The surface we are looking at is mostly beta strand, with a few bordering loops: a hydrophobic patch rimmed by charged and polar side chains. It belongs to a polyketide cyclase/dehydrase from Paenibacillaceae, and the binder covering it is a nanobody. The structures and binding effects I describe all come from computation, and none has been measured.

Here is the target: MSTIRKEILIEAPPEQVWDAVSDIGAVHYRLVPGYTENTLVDGYERTLLLPNGGMTREYIVSIDDEERRMAYAVVEGRMPFLHHHASFQVFPHGDNGAKLIWITDFLPTHLAPEIEARIKRGAEVMKETIEAEAKGGVR

And here is the starting nanobody, our first running best: QVQLQESGGGLVQPGGSLRLSCAASGDVFSIDFMGWYRQSPGKQRELVATITSKGKIYHVYSVKGRFTISRENAKNAWYLQMNSLKPEDTGVYYCHAQLRGYRNSWGQGTQVTVSS

Predicted structure:
Amino acid sequence: MSTIRKEILIEAPPEQVWDAVSDIGAVHYRLVPGYTENTLVDGYERTLLLPNGGMTREYIVSIDDEERRMAYAVVEGRMPFLHHHASFQVFPHGDNGAKLIWITDFLPTHLAPEIEARIKRGAEVMKETIEAEAKGGVR
Amino acid sequence: QVQLQESGGGLVQPGGSLRLSCAASGDVFSIDFMGWYRQSPGKQRELVATITSKGKIYHVYSVKGRFTISRENAKNAWYLQMNSLKPEDTGVYYCHAQLRGYRNSWGQGTQVTVSS
Repeated sequence: MSTIRKEILIEAPPEQVWDAVSDIGAVHYRLVPGYTENTLVDGYERTLLLPNGGMTREYIVSIDDEERRMAYAVVEGRMPFLHHHASFQVFPHGDNGAKLIWITDFLPTHLAPEIEARIKRGAEVMKETIEAEAKGGVR
Repeated sequence: QVQLQESGGGLVQPGGSLRLSCAASGDVFSIDFMGWYRQSPGKQRELVATITSKGKIYHVYSVKGRFTISRENAKNAWYLQMNSLKPEDTGVYYCHAQLRGYRNSWGQGTQVTVSS
């Protein structure tokens, strides 16, 4: 069994980080531009459309504004998951910053090296994208 | 508002083919994605294929190589050619459009049944 926990320090107010994370239809421009080309949403389901013409289908398991926590599960896509569940949770950090905790649980365990690499790159892109939005606002 | 109407469903034997058609009317210039979803018994509606206004095509992995989405902009129509049909392709197929502002429009659904 495998779990990857990633802590992401973001130089933006917690409410702005949460607004970006909880905007489930905006993944492709508010979180990971270039890694996802577009996002389709239908109820609790979202589909991430990928540059290579592939897709990842996800269930949005919960959105909790009070705890600033969102949970999702990949249910179909390129990765051969037997099981997947993940969450984002946002905490205050310092005077004007936030800490974004990204936890990913999955099977089979041999996927761990690839999943960890994807999470590391995704975390870098999310940090840069969210911070840029906070600084520029409408840019 | 956009209205969508599907046609072309039916009963077919395994290995057979069907072609689904979708016609759009109303505010058709607001459509960003044109596509098809399906709902199998006891399951949630899932994306099958979609094509963007710029012509980029996406398919779910289970239908890649068997299903082909296409569009005819002059008619505000798009199509799903389904080949090599399997019993697991059975379900209600919905025409789908995603409009600017992430609003979804749906057809009423057409039944596809793959059975011997």

Residues are numbered sequentially along each chain, without an antibody numbering scheme.

## Variant 1: positions 33 and 58

We begin with F to I at position 33, in CDR1, and Y to T at position 58, in CDR2. The pair is likely a setback. The binder's F33 lies against target N38, L40 and L49, while its Y58 rests on L49 and G53 and hydrogen-bonds to E37. The variant has no reliable pose, perhaps because the shorter, branched side chains cannot cover those leucines.

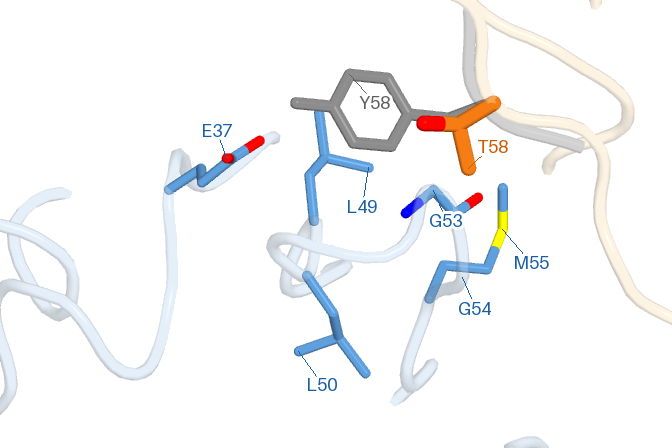
Y to T at position 58, overlaid on the earlier pose near target E37, L49 and G53, with the old side chain gray, the new one orange and target residues blue. Dashes in these pictures mark polar contacts in a single prediction; the text counts only contacts that most of the models share.

## Variant 2: positions 33 and 104

Next come F to E at position 33 and N to L at position 104, in CDR3. The predicted verdict is reduced binding, with no dependable placement. Glutamate would bring charge to the target's leucines, and leucine cannot make the side-chain hydrogen bond that N104 offers the backbone of target V41. Either could be responsible.

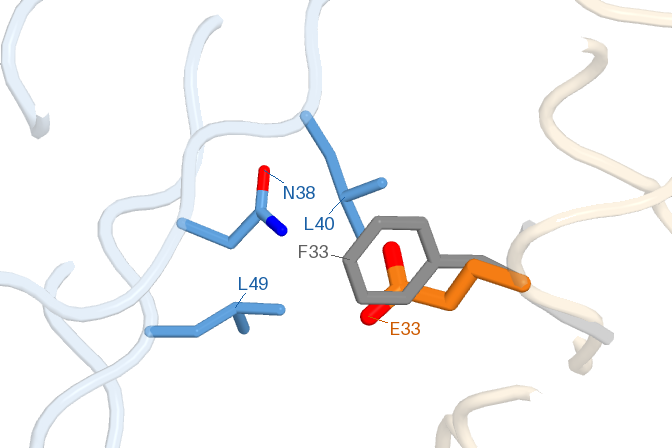
F to E at position 33, overlaid on the earlier pose beside target N38, L40 and L49.

## Variant 3: positions 33 and 104

With F to K at position 33 and N to I at position 104, the binder's modelled hold is weaker. Again the pose is uncertain. The opposite charge fails to rescue position 33, which suggests a need for nonpolar contact, although the polar group at 104 is missing too.

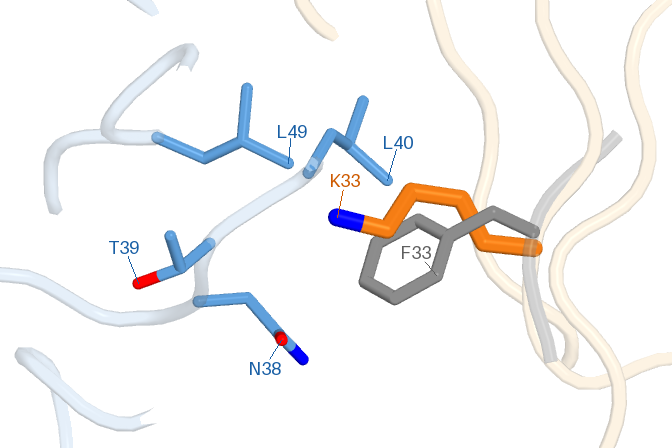
F to K at position 33, overlaid on the earlier pose beside target N38, L40 and L49.

## Variant 4: positions 33 and 58

F to H at position 33, together with Y to H at position 58, is predicted to weaken binding. No convincing complex emerges. Histidine keeps a flat ring, but a smaller, more polar one, probably a poorer partner for target L49.

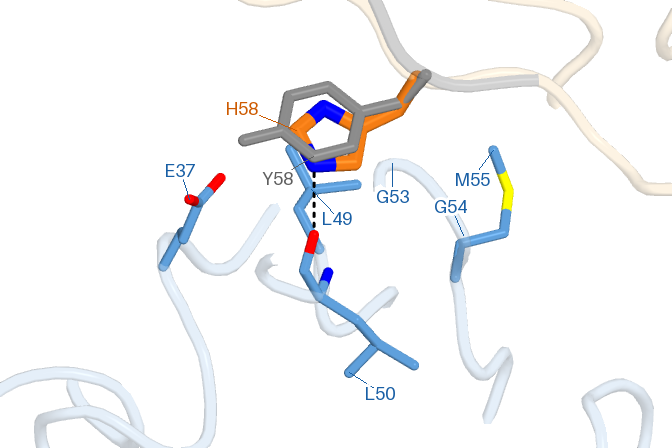
Y to H at position 58, near target E37, L49 and G53.

## Variant 5: positions 33 and 58

Now take F to L at position 33 and Y to L at position 58. This is likely a step backward, and the binder's position is unresolved. Both side chains remain hydrophobic, so I infer that ring shape or the bond to target E37 matters as well.

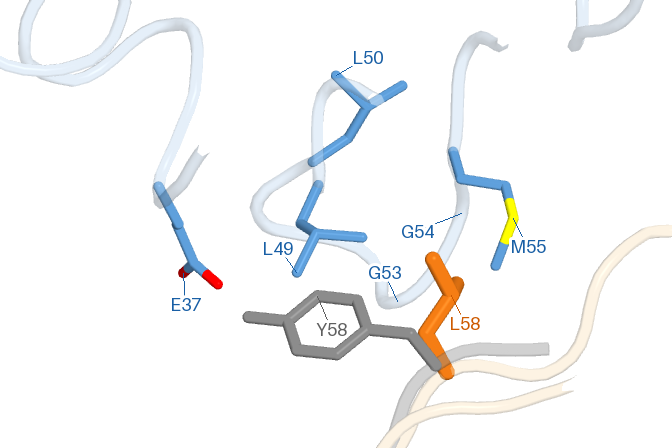
Y to L at position 58, overlaid on the earlier pose near target E37, L49 and G53.

## Variant 6: position 58

For Y to F at position 58 alone, the computed verdict is greatly improved binding. The ring stays on target L49 and G53 but gives up the hydrogen bond to E37, and the binder shifts. Its Y102, in CDR3, gains hydrogen bonds to target D23 and the A26 backbone and settles against V41. Meanwhile binder F33 leaves L49, and binder Q44 leaves target Y44. The benefit may come from this repositioning. This becomes the running best.

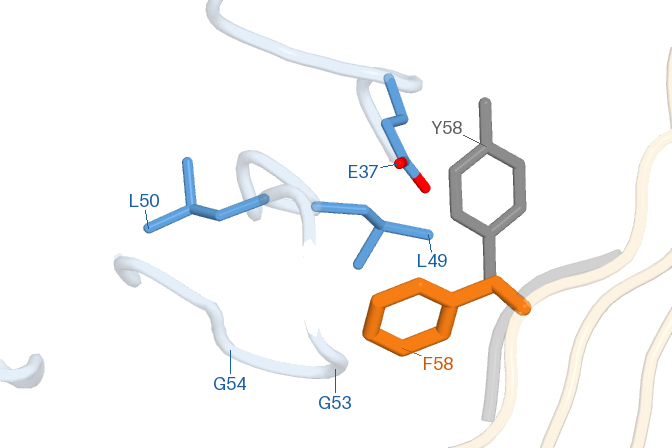
Y to F at position 58, with the old binder overlaid on the new pose near target E37, L49 and G53.

## Variant 7: positions 58 and 102

With F to K at position 58 and Y to I at position 102, the predicted hold is much weaker. We get no trustworthy pose. Lysine removes the ring from target L49, and isoleucine cannot reproduce the hydrogen bonds of Y102 to target D23 and the G25 and A26 backbone. We cannot separate these losses.

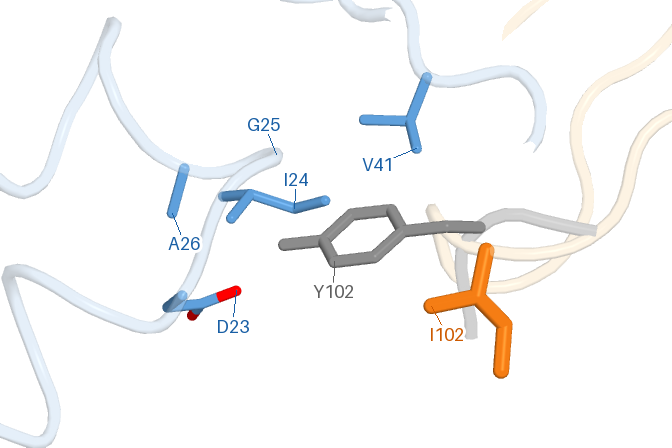
Y to I at position 102, overlaid on the earlier pose near target D23, G25, A26 and V41.

## Variant 8: position 58

F to H at position 58 sharply weakens modelled binding. Histidine still touches target L49 and G53 and even adds hydrogen bonds to the L50 and G54 backbone, while binder V60 loses contact with target M55. The contacts alone hardly explain such a drop. Burying a polar ring may cost more than those bonds repay.

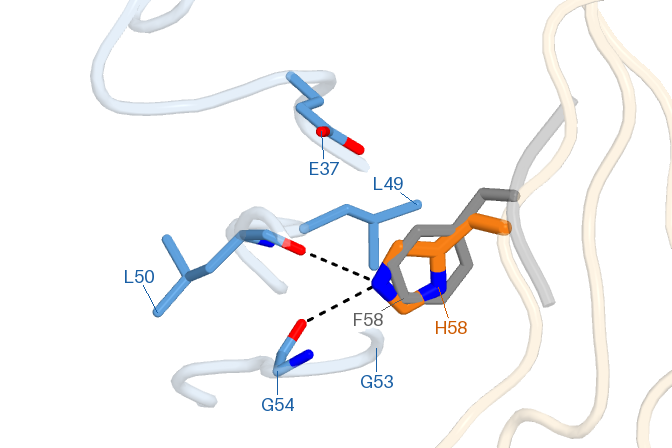
F to H at position 58, near target L49, L50, G53 and G54.

## Variant 9: position 98

Q to R at position 98, in CDR3, is likely a major setback. In the running best, this glutamine hydrogen-bonds to the backbone of target V41. With arginine, the binder cannot be placed with confidence, possibly because the longer side chain fits poorly in this shifted arrangement.

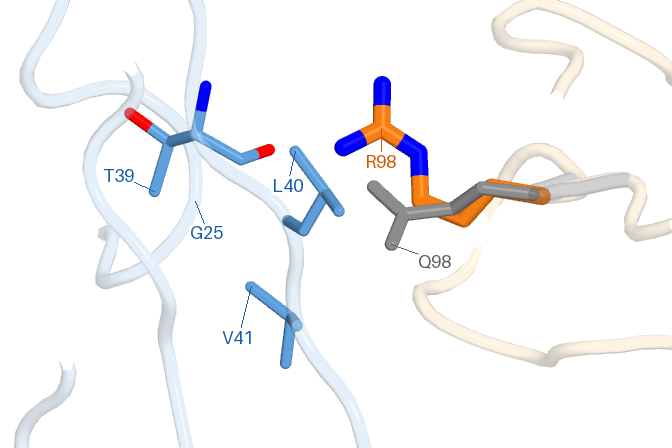
Q to R at position 98, overlaid on the earlier pose near target T39, L40 and V41.

## Variant 10: positions 58 and 98

Here we have F to Y at position 58 with Q to R at position 98. The predicted verdict is much better binding. The pose shifts, and Y58 regains its hydrogen bond to target E37. R98 trades the V41 bond for hydrogen bonds to target N38 and the T39 backbone, and lies along L40. Binder F33 returns to L49, Q44 returns to target Y44, and R45 forms a salt bridge with target D42. Binder Y102 lets go of D23 and G25, and K56 loses its packing against E37.

Notice that only the hydroxyl at 58 separates this from the previous variant. I infer that its bond to E37 favors a pose in which arginine fits. We carry both replacements into the new running best.

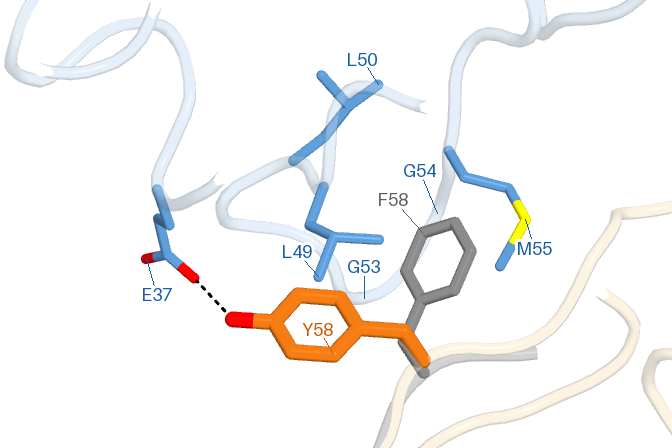
F to Y at position 58, with the old binder overlaid on the new pose near target E37, L49 and G53.

## Variant 11: positions 58 and 98

With Y to L at position 58 and R to W at position 98, the computed hold is far weaker. No clear pose survives. Leucine cannot bond to target E37, and rigid tryptophan is unlikely to mimic arginine's reach to N38 and T39.

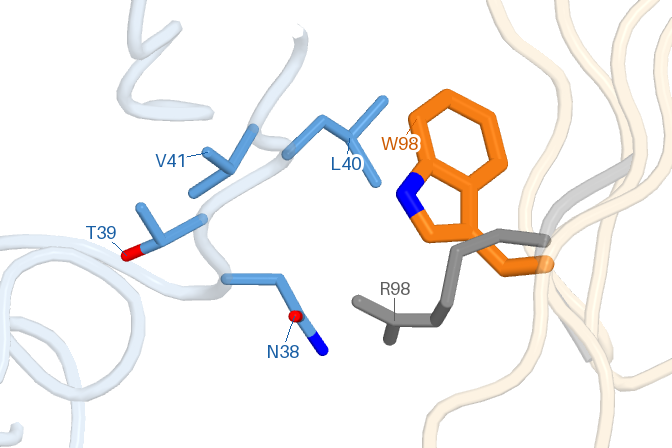
R to W at position 98, overlaid on the earlier pose near target N38, T39 and L40.

## Variant 12: positions 57 and 59

I to S at position 57 and H to F at position 59, both in CDR2, are predicted to improve binding. Their own contacts do not explain why: before and after, 57 only grazes target G53, and 59 bonds to it backbone to backbone. Elsewhere, binder Y37 gains contact with target D42, and binder T50 with L40 and L49, while V60 loses M55. The pair may subtly reseat the binder, and both join the running best.

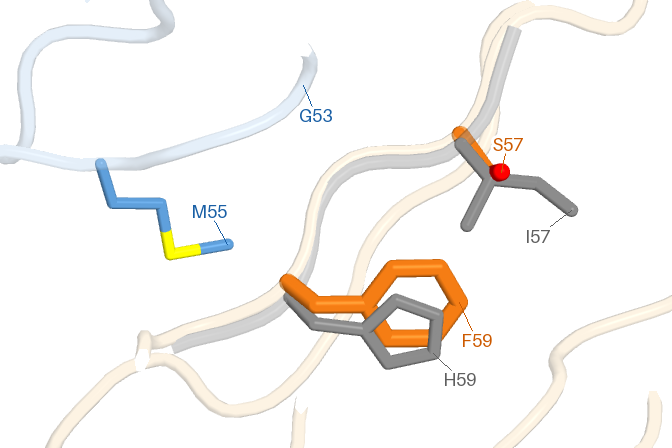
I to S at position 57 and H to F at position 59, near target G53 and M55.

## Variant 13: position 58

Y to R at position 58 is likely a severe setback. You might expect arginine to pair with target E37, but no credible pose results. Presumably a flexible, charged chain cannot replace the ring on L49 and G53.

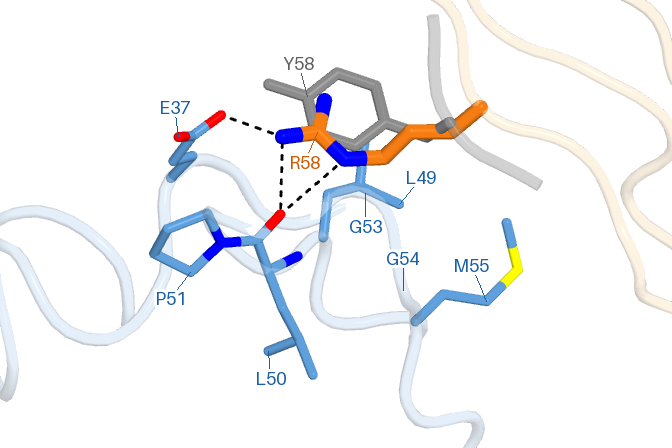
Y to R at position 58, near target E37, L49 and G53.

## Variant 14: positions 59 and 102

For F to L at position 59 and Y to V at position 102, the modelled verdict is greatly reduced binding. Position 59 keeps its backbone bond to target G53, and 102 loses only a glancing touch on target Y29. That hardly accounts for the result, though either ring might support the binder's own shape.

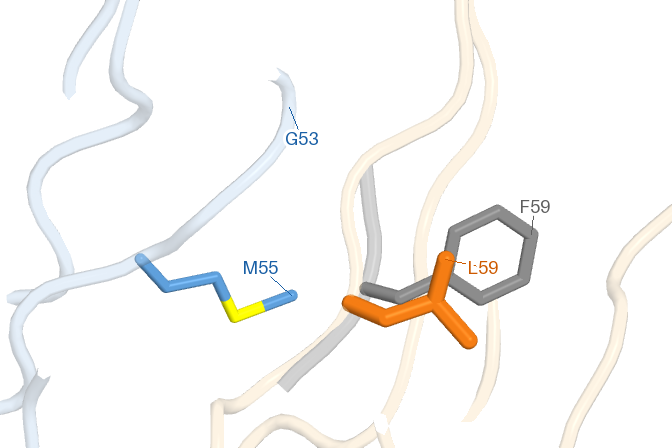
F to L at position 59, near target G53 and M55.

## Variant 15: positions 56 and 58

With K to F at position 56, in CDR2, and Y to V at position 58, the expected hold is much weaker. The binder finds no settled position. K56 normally forms a salt bridge with target E37 and bonds to the P51 backbone, so this pair strips E37 of both lysine and tyrosine, a plausible cause.

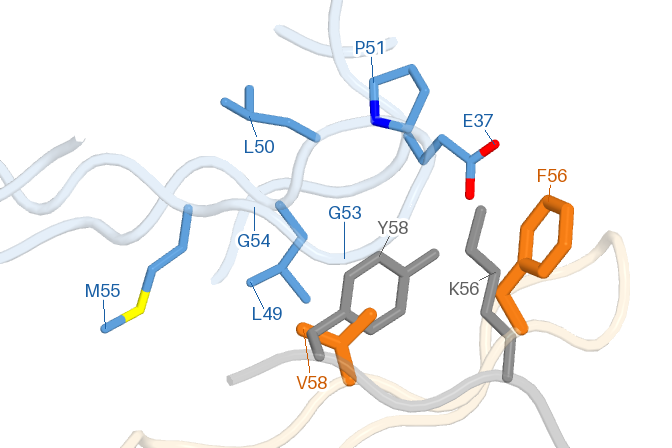
K to F at position 56 and Y to V at position 58, near target E37, L49 and P51.

## Variant 16: positions 33 and 58

F to Q at position 33, with Y to V at position 58, is predicted to weaken binding greatly. The placement is unreliable, probably because target L49 loses the rings that flank it.

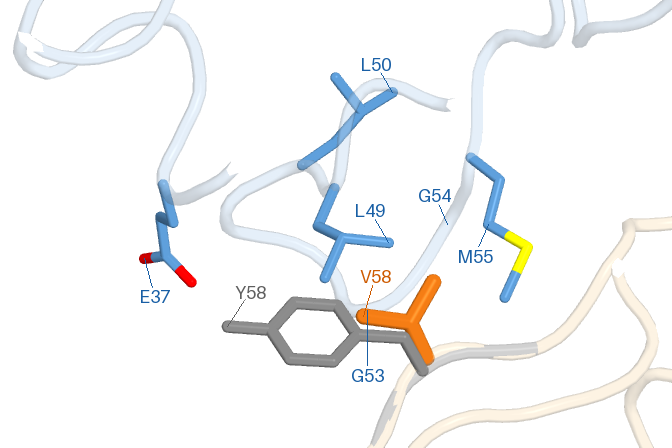
Y to V at position 58, overlaid on the earlier pose near target E37, L49 and G53.

## What this target asks for

The best design overall is variant 12: QVQLQESGGGLVQPGGSLRLSCAASGDVFSIDFMGWYRQSPGKQRELVATITSKGKSYFVYSVKGRFTISRENAKNAWYLQMNSLKPEDTGVYYCHARLRGYRNSWGQGTQVTVSS

It differs from the start by I to S at position 57, H to F at position 59 and Q to R at position 98. Its predicted binding is far better, and its modelled interface is confident.

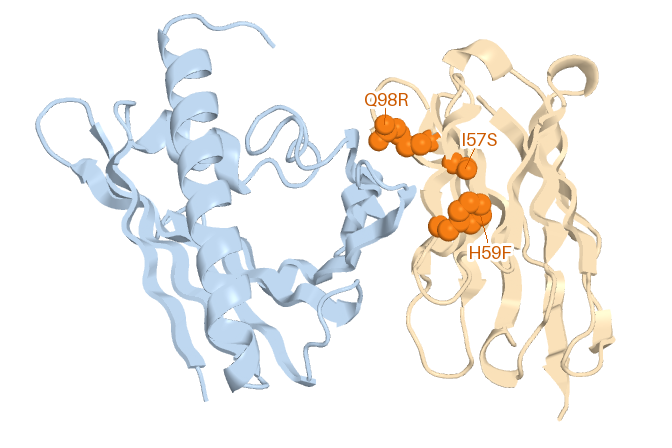
The final complex, with the target pale blue, the binder pale orange and the side chains that differ from the start as orange spheres.

The predictions favor covering target L40 and L49 with binder F33 and Y58, supported by L47 and T50. Position 58 needs a large, mostly nonpolar ring: phenylalanine is favored alongside Q98, but the best combination is tyrosine, bonded to target E37, with R98 reaching N38 and T39. S57 and F59 are favored as a pair.

Around the rim, the final model pairs binder K56, R45 and E46 with target E37, D42 and R57, respectively, and binder N104 bonds to the target's V41 backbone. These look worth keeping, though none is tested alone.

The predictions disfavor histidine, charged or aliphatic side chains at 58, and arginine at 98 alongside F58. Every variant that replaces F33 or Y102 also fares worse, though always with a second replacement present.